Designing a nanobody against a glutathione-dependent peroxiredoxin

How should a binder meet a surface where oily and charged side chains sit side by side? That is the problem at this site on a glutathione-dependent peroxiredoxin from Myxococcota. The site is mostly loops, mixing proline, valine, leucine and methionine with arginine, lysine and acidic residues. Covering nonpolar surface is generally favorable, but taking water away from a nearby charge has a cost that new interactions must repay.

The target sequence is: MIEVGQKIPSVTIKQATAEGGADVNPAELFAGKKVIMFSLPGAFTPTCSQKHLPGYVAELSNLKAKGVDIVACLSVNDAWVMKSWAEQHDALGKIVMLADGNGDFTKALGIEVDLAKAQMGLRARRGVIVFENGVAKSVDMEEPGKFEVSSAEACSRKLG

The starting nanobody is: QVQLQESGGGLVQPGGSLRLSCAASGSISDYDGDGWYRQAPGKQREPVAISILGEFTEYAEPVKGRFTISRDNAQNKVYLQMNSLKPEDTAVYYCWLQGLRSGSESWGQGTQVTVSS

The predicted pose of the binder on its target:
């Protein structure tokens, strides 16, 4: 798992856009910027749709006022799924929707989890990573059954 | 390896309720999977409730709407709330934990639940 002080891995994935998927390398996108990247097990799943993504949409203006350049959502889903999900939550064009459909970036970060028993395959853990100029400044992953450290509110308090 | 011990089983009338508790000998925070299985006389052990990451929960069809799984990481416990119990729920109930990255599994010894008049 990525640790504080380590550089963001250089992996090309998709960003969900109005036209579908576009190639993006988060290491290049986040260079020189203060970034909050939250991760979650999947688009359209209960906690992700009810709390996690909507929380960051609601807090976006406040987070930007605290010096955040980019708020990004990472999920092991294809870009078409991520686009439709982002549209449902009014997130498209506001939250950078990182569609890691093959899980390559998720695995490079070391935040993968095997959800085969839920018939979801390999997915990303729920958490949040703050990057400054591509270096991890905090890494907070949720314990099973919790939604406490990765919420927009928790991240906003930490930025202080 | 974490050791598991179930409690809360017993005899209950149809329509009644029981809460099973599963106490772990150590921290359960590293176990991404938690669940309950049951084995009735003459049948194979079957899953009753499986929870992954404490949020992706599947129930066997006969128990949907009647049983609820939960976990308490601070107390190192897993629970099964069983409501509207029926005679066909009579079985030995087993607690189960799995570390999904490591693949390690832990099983309890079982607790008898008997639903009868």

All structures here are predicted by computer, and all outcomes are computed from their interfaces rather than measured. Residues are numbered sequentially along each chain, without an antibody numbering scheme. Mutations are always in the binder, and each candidate is built on, and compared with, the best design so far.

What does F56Q do in CDR2, where the phenylalanine rests against the target's P41, T45, L115 and M120? It is expected to hurt greatly. The model finds no reliable placement for the binder, perhaps because a polar amide is a poor cover for this largely nonpolar patch.

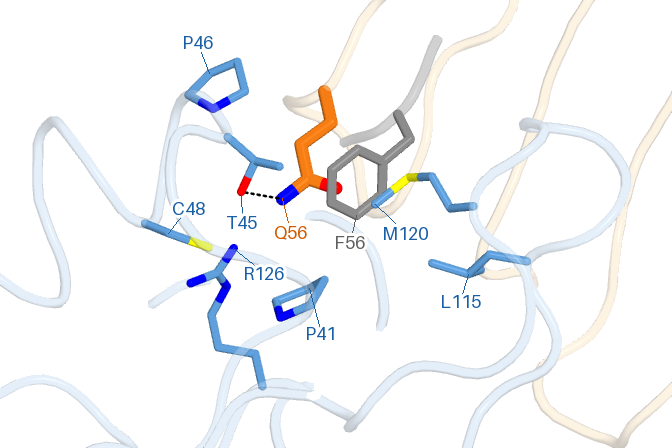
F56Q near target P41, T45, L115 and M120, with the old side chain in gray, the new one in orange and target residues in blue. Only one of the repeated predictions is pictured each time, with dashes for its possible hydrogen bonds; the text counts only contacts that most of the models share.

How does L53V fare, shortening a CDR2 leucine that touches target V113 and L115 and shares a backbone hydrogen bond with G145? This candidate is less likely to bind, by the model. Its pose is uncertain, but valine may lack the reach of leucine.

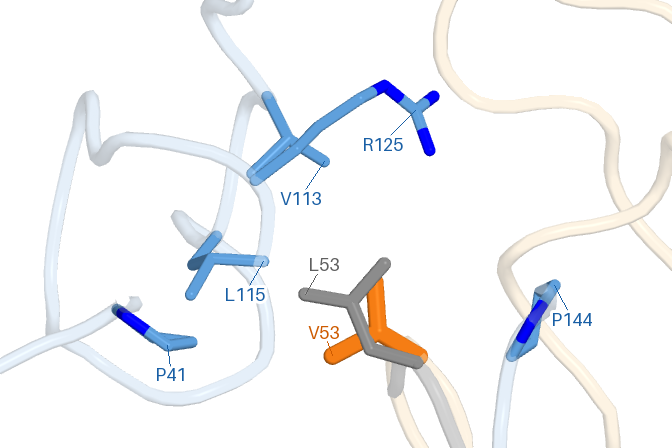
L53V beside target P41, V113 and L115.

What happens when D32I removes a CDR1 salt bridge to target R125, while I52L reshapes a CDR2 residue lying against L115 and K117? The modelled interaction gets much stronger, and both mutations are carried forward. Binder I32 only grazes the target, while L52 keeps the old contacts and adds target A118. Elsewhere, binder L53 reaches P41, Q98 bonds to the backbone of D114, and R101 no longer sits near the like charge of target R125. Better packing and less repulsion may both contribute, though neither mutation can be credited alone.

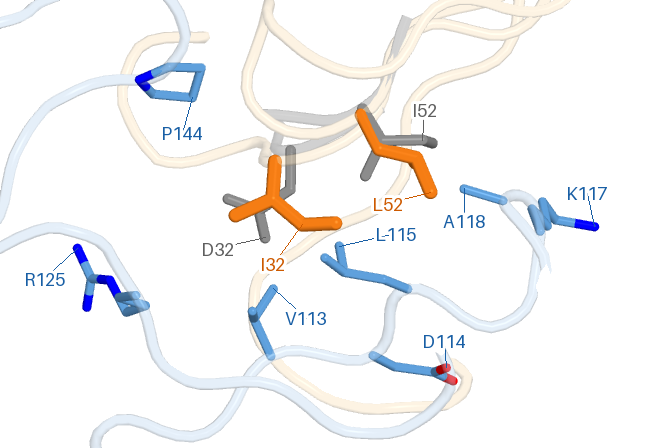
D32I and I52L with target L115, K117, A118 and R125.

What about pairing E55L, at a CDR2 glutamate that forms a salt bridge with target R126, with F56H, at the ring covering L115 and M120? Together they are expected to reduce affinity sharply, and no dependable pose emerges. The lost charge pair, the smaller and more polar ring, or both could be responsible.

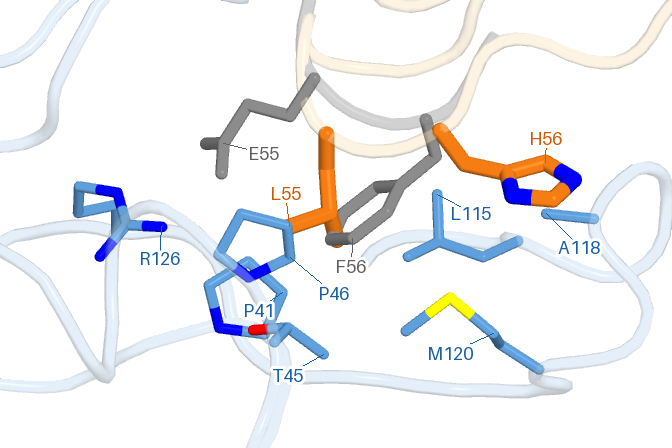
E55L and F56H near target P41, L115, M120 and R126.

Binder G54 in CDR2 skims target P144 and G145, and L100 in CDR3 leans on target R125, so what follows from G54L with L100S? Predicted affinity is about unchanged, and the pair is not kept. Binder L54 settles against G145, but S100 has no lasting contact and L53 shifts from target V113 to P144. Gains and losses may cancel.

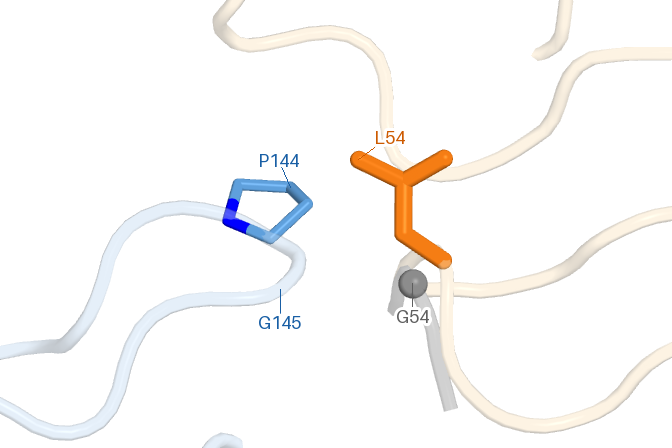
G54L beside target P144 and G145.

What if I32D replaces the lightly touching isoleucine while E55D shortens the partner of target R126? The pair is expected to hurt. Both aspartates form salt bridges, D32 with target R125 and D55 with R126, but binder Y37 and Q98 lose hydrogen bonds. These charge pairs may not repay the cost of shedding water, although the two mutations cannot be judged separately.

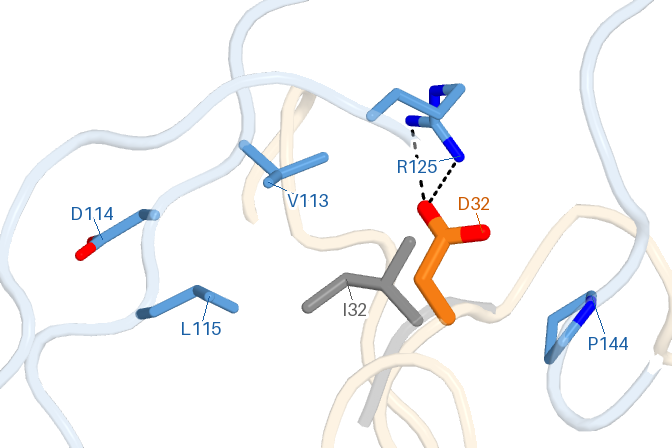
I32D among target V113, D114, L115 and R125.

How does the binder respond to E55Q and F56L, which neutralize the partner of target R126 and put leucine in place of the ring over P41, T45, L115 and M120? By the model, it becomes far less likely to bind. There is no trustworthy pose to inspect, but the missing charge and the smaller hydrophobic face are both plausible causes.

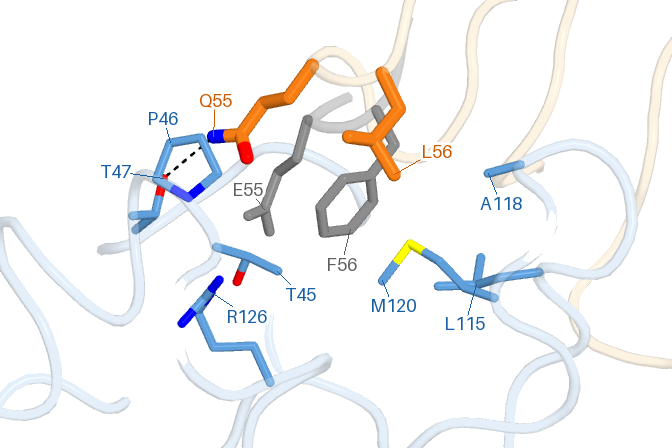
E55Q and F56L with target T45, L115, M120 and R126.

In CDR1, binder S29 lies against target E143. What does S29I bring? It is expected to enhance affinity, and it joins the best design so far. I29 touches the same glutamate, so the contacts alone do not explain the gain, though a larger side chain may cover more of the glutamate's carbon stem.

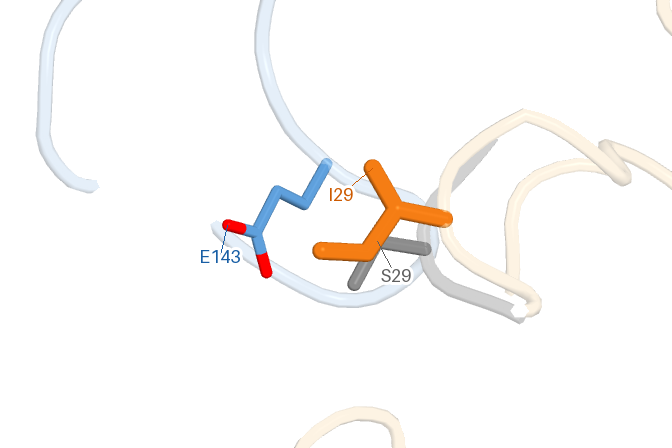
S29I next to target E143.

What is the effect of F56M, which offers a flexible nonpolar chain in place of the ring on target P41, T45, L115 and M120? The modelled interaction gets much weaker. Methionine keeps L115 and M120 but loses P41 and T45, suggesting that this position needs breadth and shape as well as hydrophobicity.

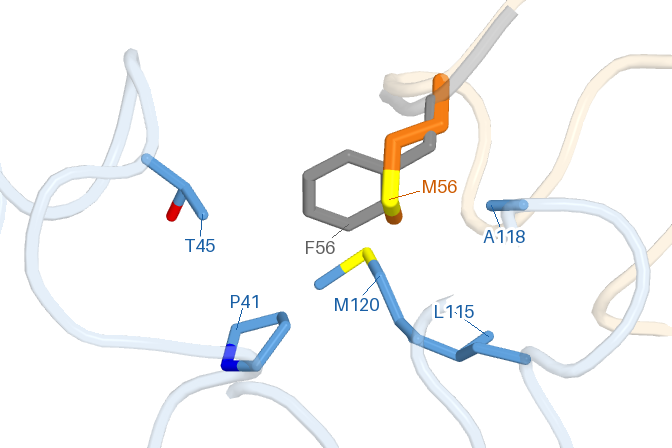
F56M with target P41, T45, L115 and M120.

What comes of E55V with F56L, placing aliphatic side chains at both the salt bridge to target R126 and the contact with the M120 patch? A large drop in affinity is expected. The model cannot settle on a pose, and as with the other paired mutations here, either loss could matter.

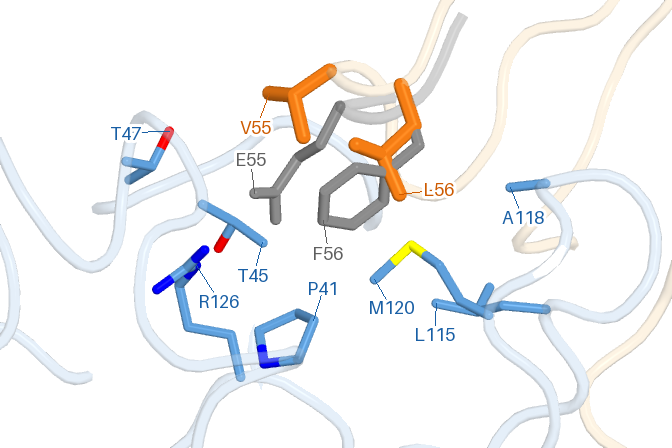
E55V and F56L near target P41, L115, M120 and R126.

And F56P, which exchanges the aromatic ring on that same target patch for a ring closed onto the backbone? This candidate is much less likely to bind, by the model, and its placement is unclear. Proline probably cannot span the patch, and it may also distort CDR2.

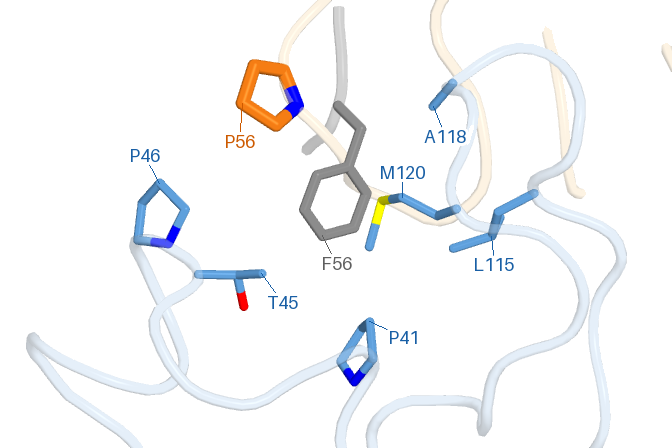
F56P, laid onto the earlier design's pose, with target P41, T45, L115 and M120.

Binder L53 now nestles among target P41, V113 and L115, while E105 in CDR3 just brushes K117. How do L53Y and E105W fare together? They are expected to hurt badly. Y53 keeps P41 and the backbone bond to G145, but trades V113 and L115 for R125 and R126, and W105 makes no stable contact. Leaving the nonpolar pair is a plausible cause, though the tryptophan may contribute.

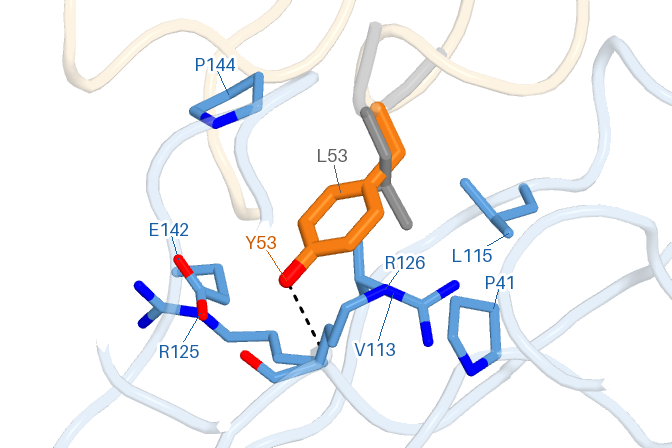
L53Y among target P41, V113, L115, R125 and R126.

What does R101L do to a CDR3 arginine that by now only grazes target E112? The modelled interaction gets weaker. L101 lightly touches target E112, D114 and L122, and its binder neighbors gain hydrogen bonds to D114, while binder I50 loses K117. These mixed changes offer no clear explanation.

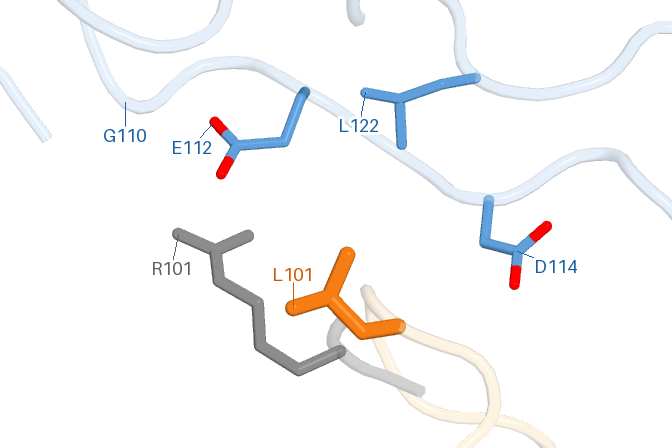
R101L near target E112, D114 and L122.

Binder I32 is in slight contact with target V113, D114, L115 and P144, and L100 rests on R125. What happens with I32Y and L100F? The pair is expected to help, and this candidate becomes the best design so far. Y32 lies against V113, D114 and L115 and hydrogen bonds to the D114 backbone, which binder Q98 releases. F100 covers both V113 and R125. The two rings seem to fill space that the smaller side chains leave open.

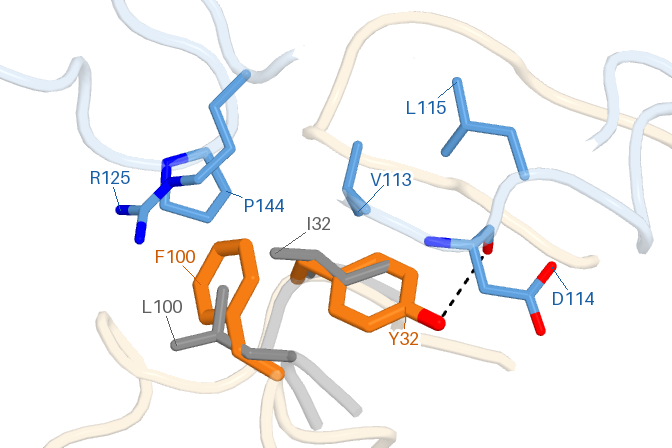
I32Y and L100F with target V113, D114, L115 and R125.

What if F100V puts a small branched side chain where the ring meets target V113 and R125? The mutation is expected to reduce affinity. V100 scarcely reaches V113 and loses R125, and binder Y32 stops packing against D114. This suggests that the phenylalanine makes a contribution of its own.

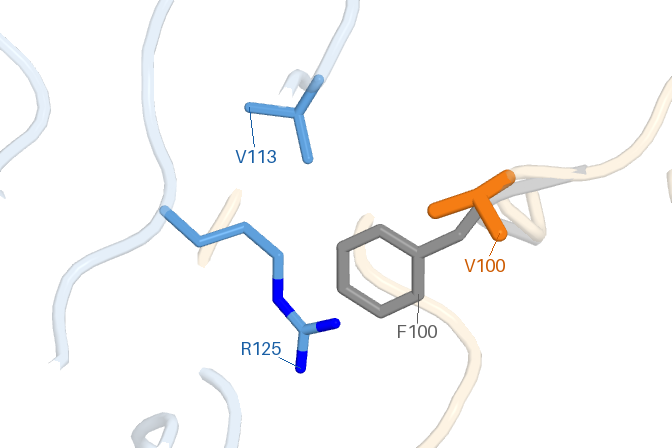
F100V beside target V113 and R125.

How about F100R, bringing length and a positive charge to the same contact with target V113 and R125? The model makes this candidate less likely to bind. R100 forms a salt bridge with target E112 and hydrogen bonds to the backbones of G110 and D114, but the ring's packing is gone, as is the bond from binder Y32 to D114. The new polar contacts apparently do not make up the difference.

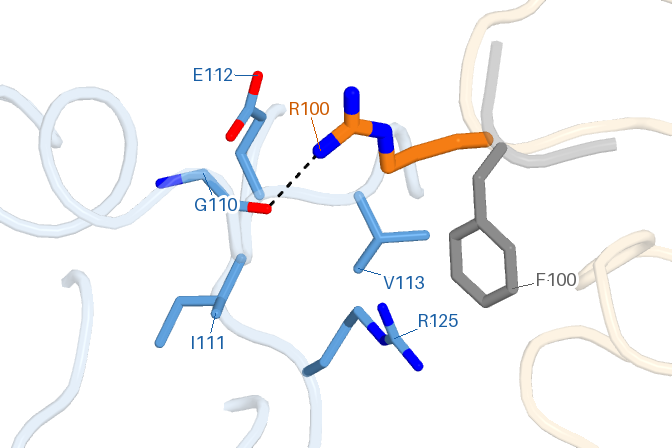
F100R with target G110, E112, V113 and R125.

Binder L52 sits against target L115, K117 and A118, so what results from L52N, similar in size but polar? It is expected to hurt. N52 retains only L115, probably because an amide is a poorer match for alanine and the carbon stem of lysine.

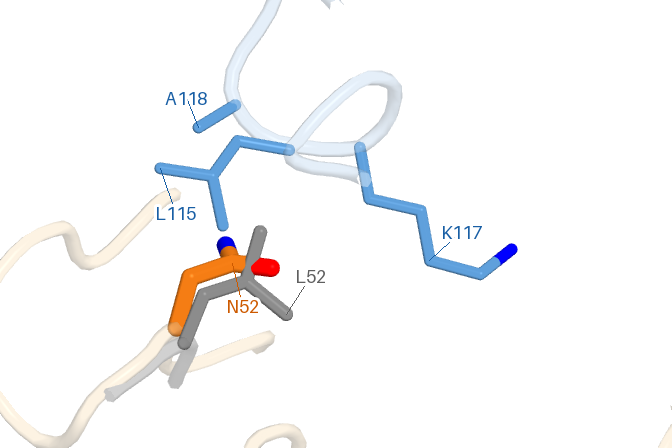
L52N beside target L115, K117 and A118.

What happens when Y31F alters a CDR1 ring that skims target P144, and L53N replaces the leucine among P41, V113 and L115? The modelled interaction gets far weaker. F31 still only skims P144, while N53 keeps the backbone bond to G145 but loses all that packing. The lost packing is the likelier cause, though the mutations are not tested apart.

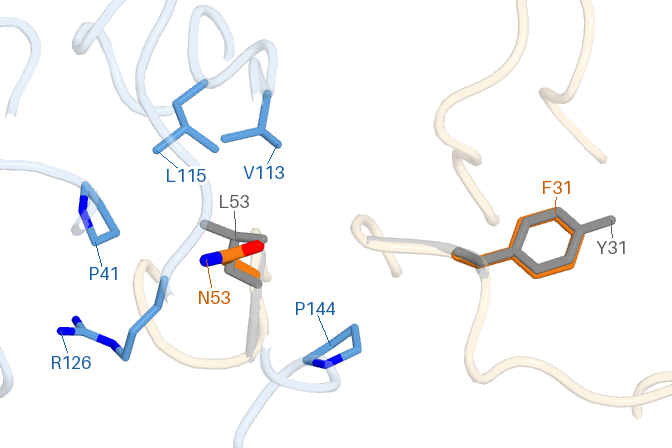
Y31F and L53N with target P41, V113, L115 and P144.

The best design overall carries S29I, D32Y, I52L and L100F. Its interface is predicted with confidence, and its modelled interaction is much stronger than that of the starting nanobody.

Its sequence is: QVQLQESGGGLVQPGGSLRLSCAASGSIIDYYGDGWYRQAPGKQREPVAISLLGEFTEYAEPVKGRFTISRDNAQNKVYLQMNSLKPEDTAVYYCWLQGFRSGSESWGQGTQVTVSS

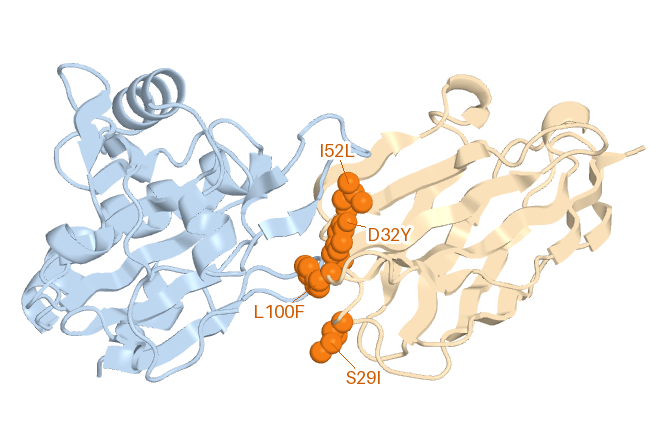
The final complex, with the target in pale blue, the binder in pale orange and the side chains that differ from the start as orange spheres.

What, then, does this target want? The predictions favor a nonpolar core in CDR2: phenylalanine at binder position 56 spanning target P41, T45, L115 and M120, leucine at 53 against P41, V113 and L115, and leucine at 52 along L115, K117 and A118. Around that core they favor isoleucine at 29 against target E143, and an aromatic pair, with tyrosine at 32 bonding to the target's D114 backbone and phenylalanine at 100 covering V113 and R125. Binder E55 keeps its salt bridge to target R126, though it is never mutated alone and its own worth is uncertain.

The predictions disfavor every replacement tried for binder F56, as well as shortening L53, putting polar side chains in the core, and exchanging F100 for valine or arginine. Despite the many charges at this site, they favor well-fitted nonpolar packing over extra salt bridges gained at its expense.